We start with an 85-residue minibinder that, as modelled, laid its strands and loops against an FHA domain-containing protein from Buchananella hordeovulneris. All structures and effects on binding here were computed, and none was measured.

The target: MQCADGIIISQAHATILRPDREGKVSLIASGPRFEDGVAAAGLGVGFDVPGKPGAYGSLRAGESVSHPEVGTLTLLDVKVVETPPGQVGGGNLAVYCFRPTPTFDLDTDRLTWTKDQ

The starting binder: NFEDVASNRKLKIKLKSGKEITADIFLILYKESGRVQVFANFEDENGKYVGDLGEMYVKPEDATEEGLKKKIEERLKKEPKLLKI

Predicted structure:
Amino acid sequence: MQCADGIIISQAHATILRPDREGKVSLIASGPRFEDGVAAAGLGVGFDVPGKPGAYGSLRAGESVSHPEVGTLTLLDVKVVETPPGQVGGGNLAVYCFRPTPTFDLDTDRLTWTKDQ
Amino acid sequence: NFEDVASNRKLKIKLKSGKEITADIFLILYKESGRVQVFANFEDENGKYVGDLGEMYVKPEDATEEGLKKKIEERLKKEPKLLKI
């Protein structure tokens, strides 16, 4: 599965990425896991704008969710992150392709944060 | 740098059948709008994923343990397909 025309993002459960310059958009990952050996996660878009609808998809690898003002998120994989003994939580990473719309005001500095996670 | 507040908690959710599941809740408080976005993965008694909440926004005054529980129960009553059980 490929992301040649997009941005590969690795994102832990319950973390927030703000890809736009105004910081009004959130990219969200929820519950990265395997279901019967298939990578699965929730991927979504939220807005810091009153009344504005987002988008959310409960996805398996290869599936996508789109928002007309933001772009398309395609789940690629789930990476297992080993949790130290005694640590509550910890987590798998959802690995997905973000393809912003041509008009999306992308802030590449915030995407640097995503790559570090 | 934007300073949204995120928090996690686990709450027991009572289904219409009387059965209980666990909601692993993630909250985002949006600084500019004051909106609260709620995400939850649902787990059965063995910790197995049995669904998720999808997209939900609540008022800040409802972002309490009791408020969230009520809102999630109402959502699951209206949209039972969110659960795989």

Residues are the binder's unless marked as the target's. On the second and third strands, F26, I28 and F39 covered a largely hydrophobic patch formed by target A14, I16, I28 and Y56. Y30, E32, S33 and R35 held the target's F47 to K52 stretch, while Y49 and K84 met target E35. Each trial mutated the best design so far, which we call the parent sequence, and only improvements were kept.

## Trial 1: D4W+R35N+Y49V

In simulations of the complex, D4W+R35N+Y49V was predicted to bind far less favorably than the parent sequence. D4 had no steady partner, but R35 had hydrogen-bonded to the backbone of target F47, V49 and K52, and Y49 had rested on target R33 and E35. Shorter side chains probably could not reach these partners, though the variant could not be placed reliably.

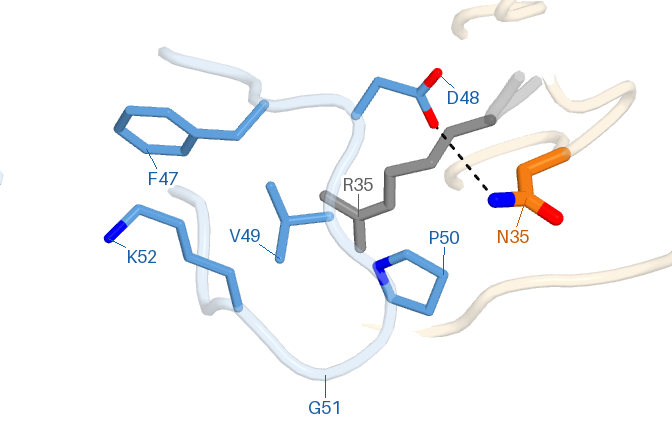
R35N beside target F47 to K52, with the old side chain gray, the new one orange and target residues blue. Dashes in these pictures mark polar contacts in a single prediction; the discussion ignores those that don't recur across predictions.

## Trial 2: Y30F+R35K

The predicted effect of Y30F+R35K was weaker binding. Phenylalanine lacks the hydroxyl that Y30 had offered target S26, and lysine cannot spread hydrogen bonds as widely as arginine. With the pose uncertain, either loss could have mattered.

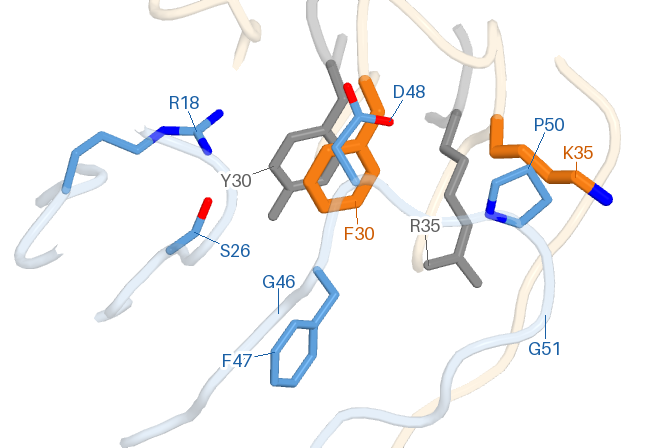
Y30F+R35K near target S26, F47 and G51.

## Trial 3: Y30W

Computed against the parent sequence, Y30W came out negative for binding. Y30 had fitted against target R18, S26, F47 and D48. No dependable pose emerged, but the larger ring may have suited that space poorly.

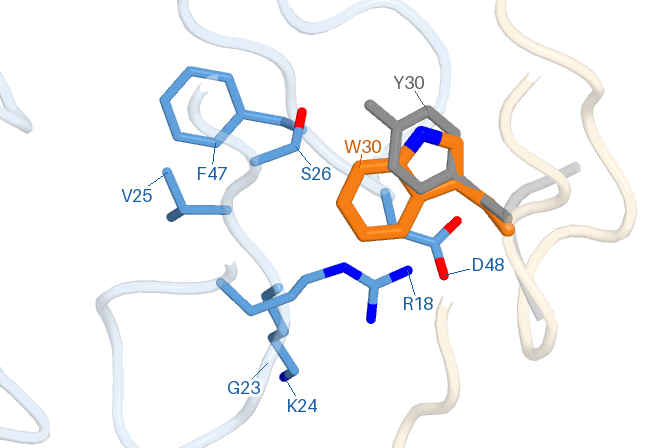
Y30W among target R18, S26, F47 and D48.

## Trial 4: E3F+E32H

The E3F+E32H variant was modelled to bind more favorably, and it became the parent sequence. H32 kept the backbone hydrogen bond and packing that E32 had made with target D48. In the N-terminal loop, F3 grazed target I16 and R18, where E3 had no stable contact. These small differences did not clearly explain the gain.

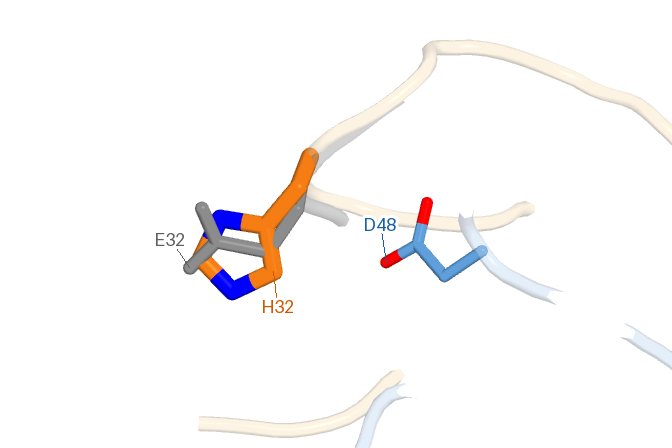
E32H next to target D48.

## Trial 5: G54P

G54P was expected to weaken binding. Both residues only brushed target Y56, so the contacts offered no explanation. Proline may have restricted a loop that needed glycine's freedom.

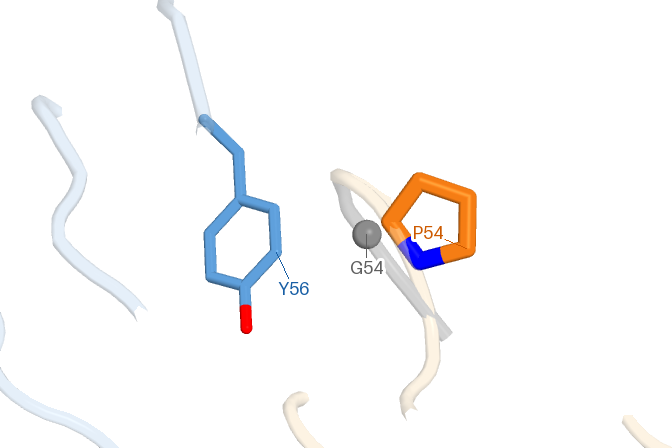
G54P beside target Y56.

## Trial 6: N8H+Y30Q+R35I

For N8H+Y30Q+R35I, the computed outcome was strongly negative. Q30 still touched target D48 but gave up target S26 and F47, and I35, whose side chain cannot donate hydrogen bonds, lost the arginine's hold on the target backbone. Position 8, on the first strand, stayed marginal. New packing by F3 evidently did not compensate.

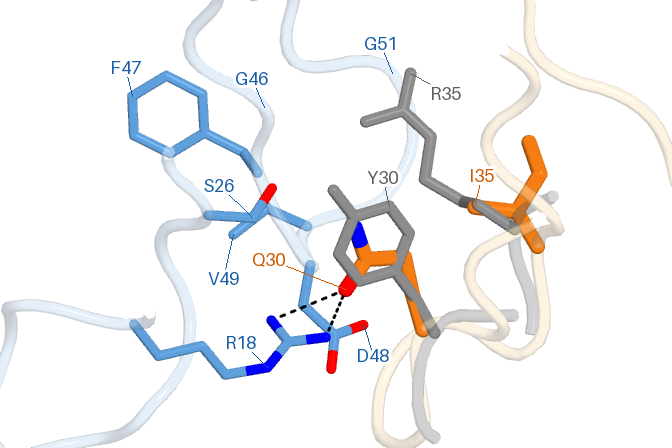
Y30Q+R35I with target S26, F47, D48 and V49.

## Trial 7: Y49F

In simulations, Y49F was predicted to bind more favorably than the parent sequence, and it was kept. The ring stayed against target R33 and E35, although the hydrogen bonds to target R33 and S58 disappeared. Elsewhere, F2 gained contact with target W113. The hydroxyl was apparently dispensable, perhaps because its bonds did not repay the cost of shedding water.

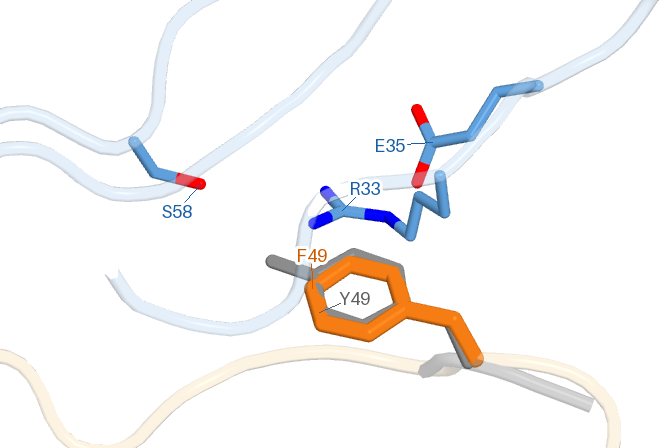
Y49F near target R33, E35 and S58.

## Trial 8: D4E+Y30T+K84I

The expected effect of D4E+Y30T+K84I was much weaker binding. In the parent sequence, D4 formed a salt bridge with target R18, and K84 another with target E35. The mutations lengthened the acid, removed the lysine's charge and took away the ring at position 30. No reliable pose showed which mattered most.

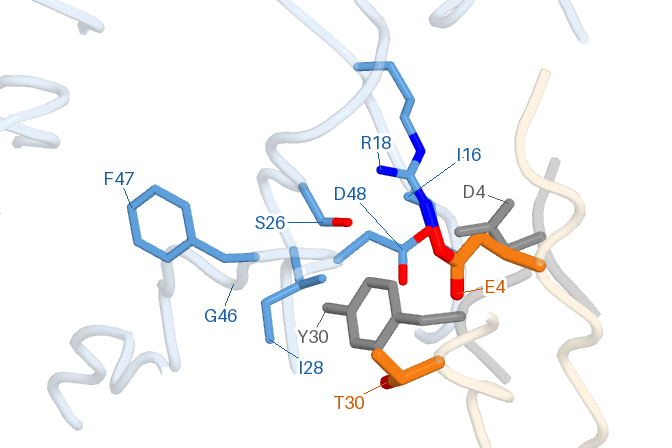
D4E+Y30T near target I16, R18, S26 and F47.

## Trial 9: F26E+Y30D+Q37R

Computed against the parent sequence, F26E+Y30D+Q37R was strongly negative. F26 had covered target H13, A14, I28 and S30, while Q37 had made only glancing contact. The new pose was uncertain, but swapping two packed rings for acids, one beside target D48, plausibly cost packing and added repulsion.

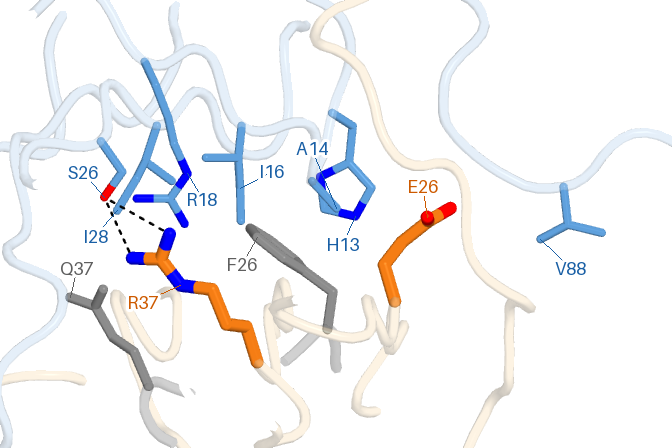
F26E+Q37R with target H13, A14, I16 and I28.

## Trial 10: F49W+E55N+Y57L

The F49W+E55N+Y57L variant was modelled to bind less favorably. W49 kept the same partners, but N55 traded the glutamate's hydrogen bond to the backbone of target G54 for packing against target Y56. L57, on the fifth strand, lost the tyrosine's light contacts, and S33 loosened its hold on target D48. These losses may have added up.

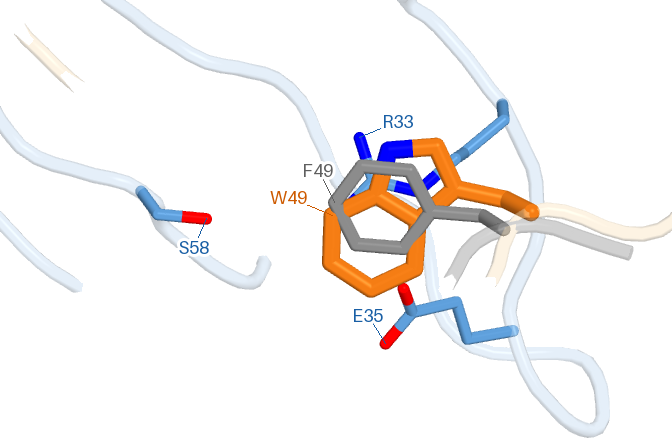
F49W beside target R33, E35 and S58.

## Trial 11: E55R

E55R was predicted to make binding much weaker. From its loop, E55 had both touched and hydrogen-bonded to target G54. The variant could not be positioned with confidence, but arginine's side chain donates hydrogen bonds where glutamate's accepts them, which probably did not suit this stretch of backbone.

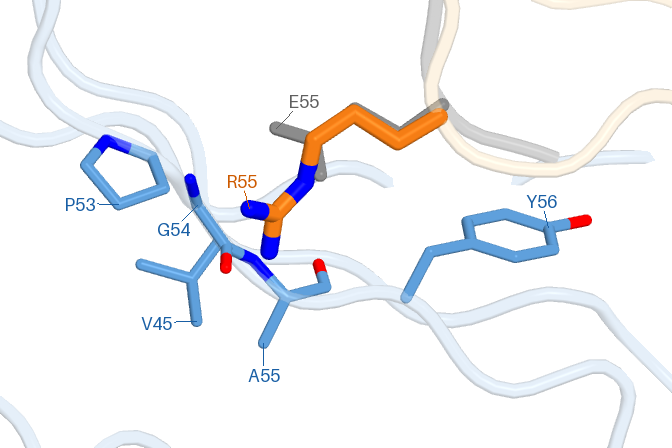
E55R, laid onto the parent's pose, near target G54, A55 and Y56.

## Trial 12: N1P+K31I+G34N

The computed outcome of N1P+K31I+G34N was negative. I31 preserved the backbone hydrogen bond to target D48, while positions 1 and 34 lost only faint contacts. The cost may have been indirect, since F2 came away from target R110 and W113, and Y30 from target S26.

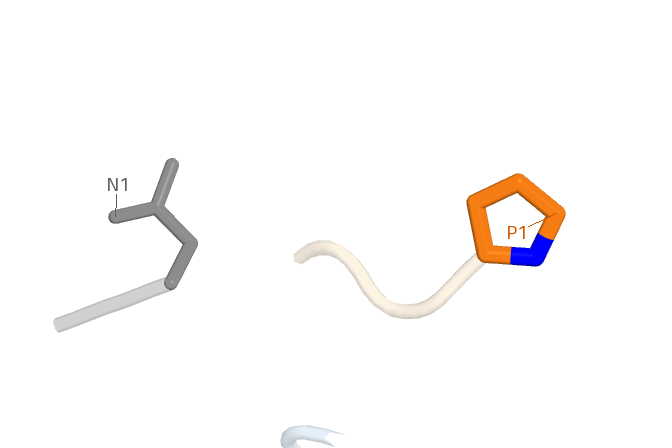
N1P, with the old binder laid onto the new pose and no target residue close enough to draw.

## Trial 13: F2P+I28V+K77Y

In simulations, F2P+I28V+K77Y was predicted to bind more favorably, and all three mutations were carried forward. P2 lay against target R18, whereas F2 had met target L17, R110 and W113. The smaller V28 kept target I16 but lost target I28, and position 77, in the helix, stayed out of contact. The contacts left this gain unexplained.

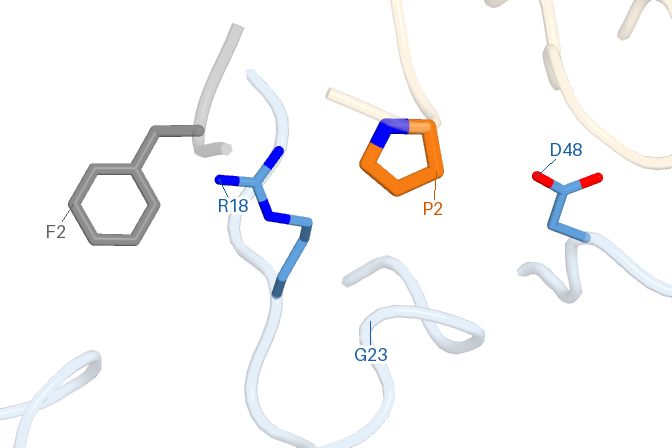
F2P near target R18, G23 and D48, with the old binder laid onto the new pose.

## Trial 14: F39Y+E55K+Y57F

The predicted effect of F39Y+E55K+Y57F was much weaker binding. Y39 still sat on target I28 and Y56, while F57 lost the tyrosine's slight contacts. K55 hydrogen-bonded to target G54 but no longer packed against it, and S33 and R35 also lost some packing. Charge reversal at position 55 was a reasonable suspect, given E55R, but was not isolated here.

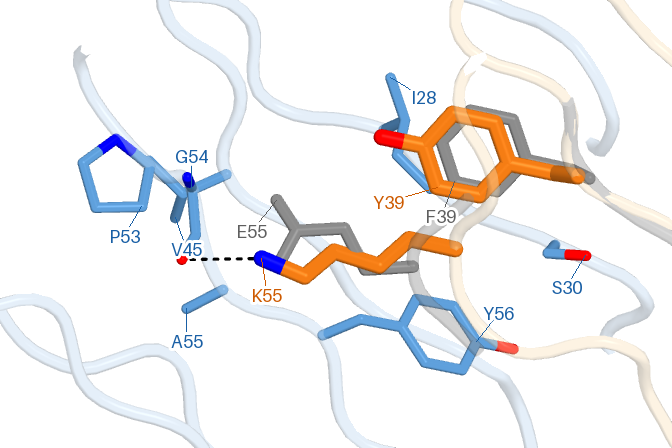
F39Y+E55K with target I28, G54 and Y56.

## Trial 15: V28L+N41S+E55P

Computed against the parent sequence, V28L+N41S+E55P was strongly negative. L28 reached target I28, but the shorter S41 lost the third strand's hydrogen bond to target S30, and P55 lost the bond to target G54. R35 also let go of target F47 and G51. These losses seemingly outweighed extra packing near the binder's N-terminus.

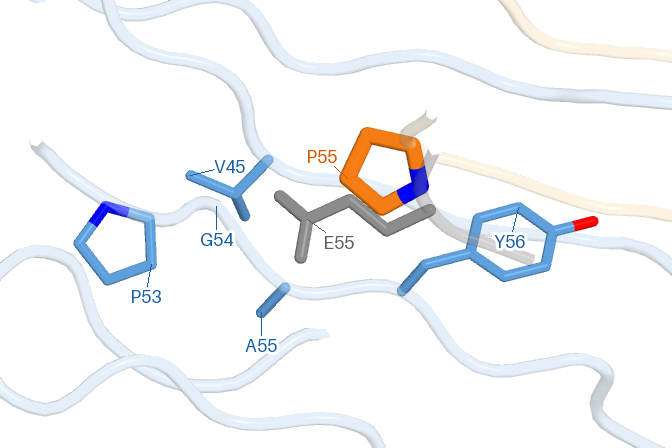
E55P beside target G54, A55 and Y56.

## Trial 16: F39S+F49D

The F39S+F49D variant was modelled to bind far less favorably. It removed one ring from target I28 and Y56 and another from target R33 and E35. No trustworthy pose remained, but lost packing and an acid near target E35 were both plausible causes.

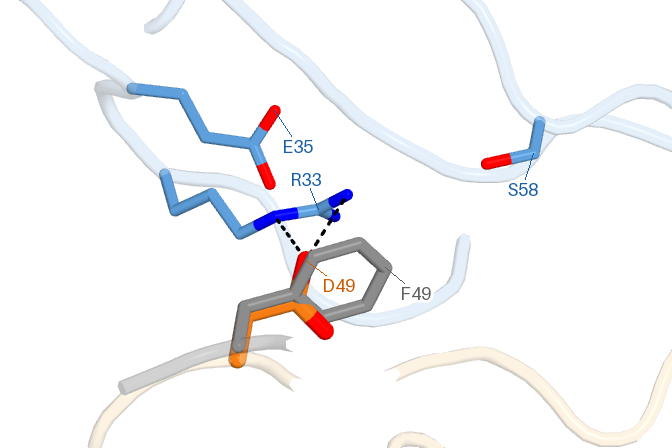
F49D near target R33, E35 and S58.

## Trial 17: F26M+L53F+Y57W

F26M+L53F+Y57W was predicted to strengthen binding, and it was kept. The flexible M26 retained target H13, A14 and S30 but not target I28. F53, on the fourth strand, newly grazed target Y56, and W57 added a light touch on target F47. P2 gained packing against target L17 and R110, and A6 against target A14. A better-seated N-terminus may have helped, but no single mutation could be credited.

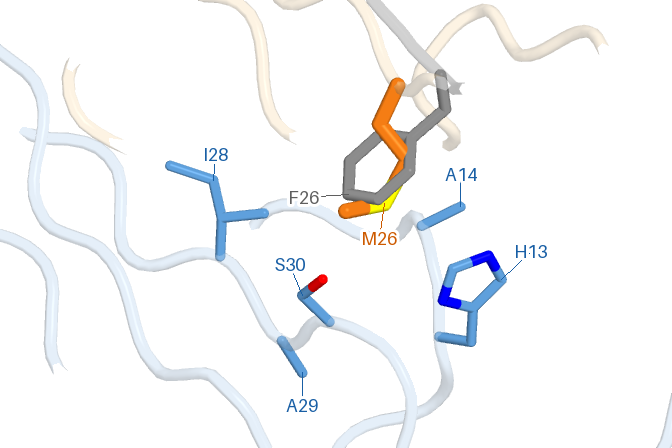
F26M among target H13, A14, I28 and S30.

## What this target wants

The best design was that last variant, carrying F2P+E3F+F26M+I28V+E32H+Y49F+L53F+Y57W+K77Y. It was predicted to bind far better than the start, with a confidently modelled interface.

The final binder: NPFDVASNRKLKIKLKSGKEITADIMLVLYKHSGRVQVFANFEDENGKFVGDFGEMWVKPEDATEEGLKKKIEERLYKEPKLLKI

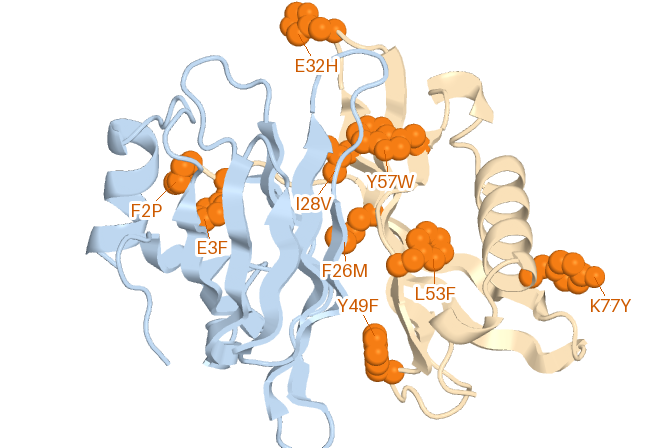
The final complex, with the target pale blue, the binder pale orange and side chains that differ from the start as orange spheres.

The predictions favored hydrophobic side chains at positions 26, 28 and 39 over the target's strands, and phenylalanine at 49 against target R33 and E35. In the final model, P2 and F3 settled against target L17 and W113, while D4 and A6 paired backbone to backbone with target I16 and A14.

Around that packing, the predictions favored tyrosine at 30 beside target F47, arginine at 35 for the backbone of the adjoining target loop, and glutamate at 55 against target G54. Residues 31 to 33 held target D48, and N41, D52 and K84 added polar links to target S30, Y56 and E35, respectively.

The predictions argued against proline at 54, positive charge at 55, and small or acidic replacements for the interface rings. Every variant that altered Y30, R35 or E55 was predicted to bind worse, although most carried other mutations too.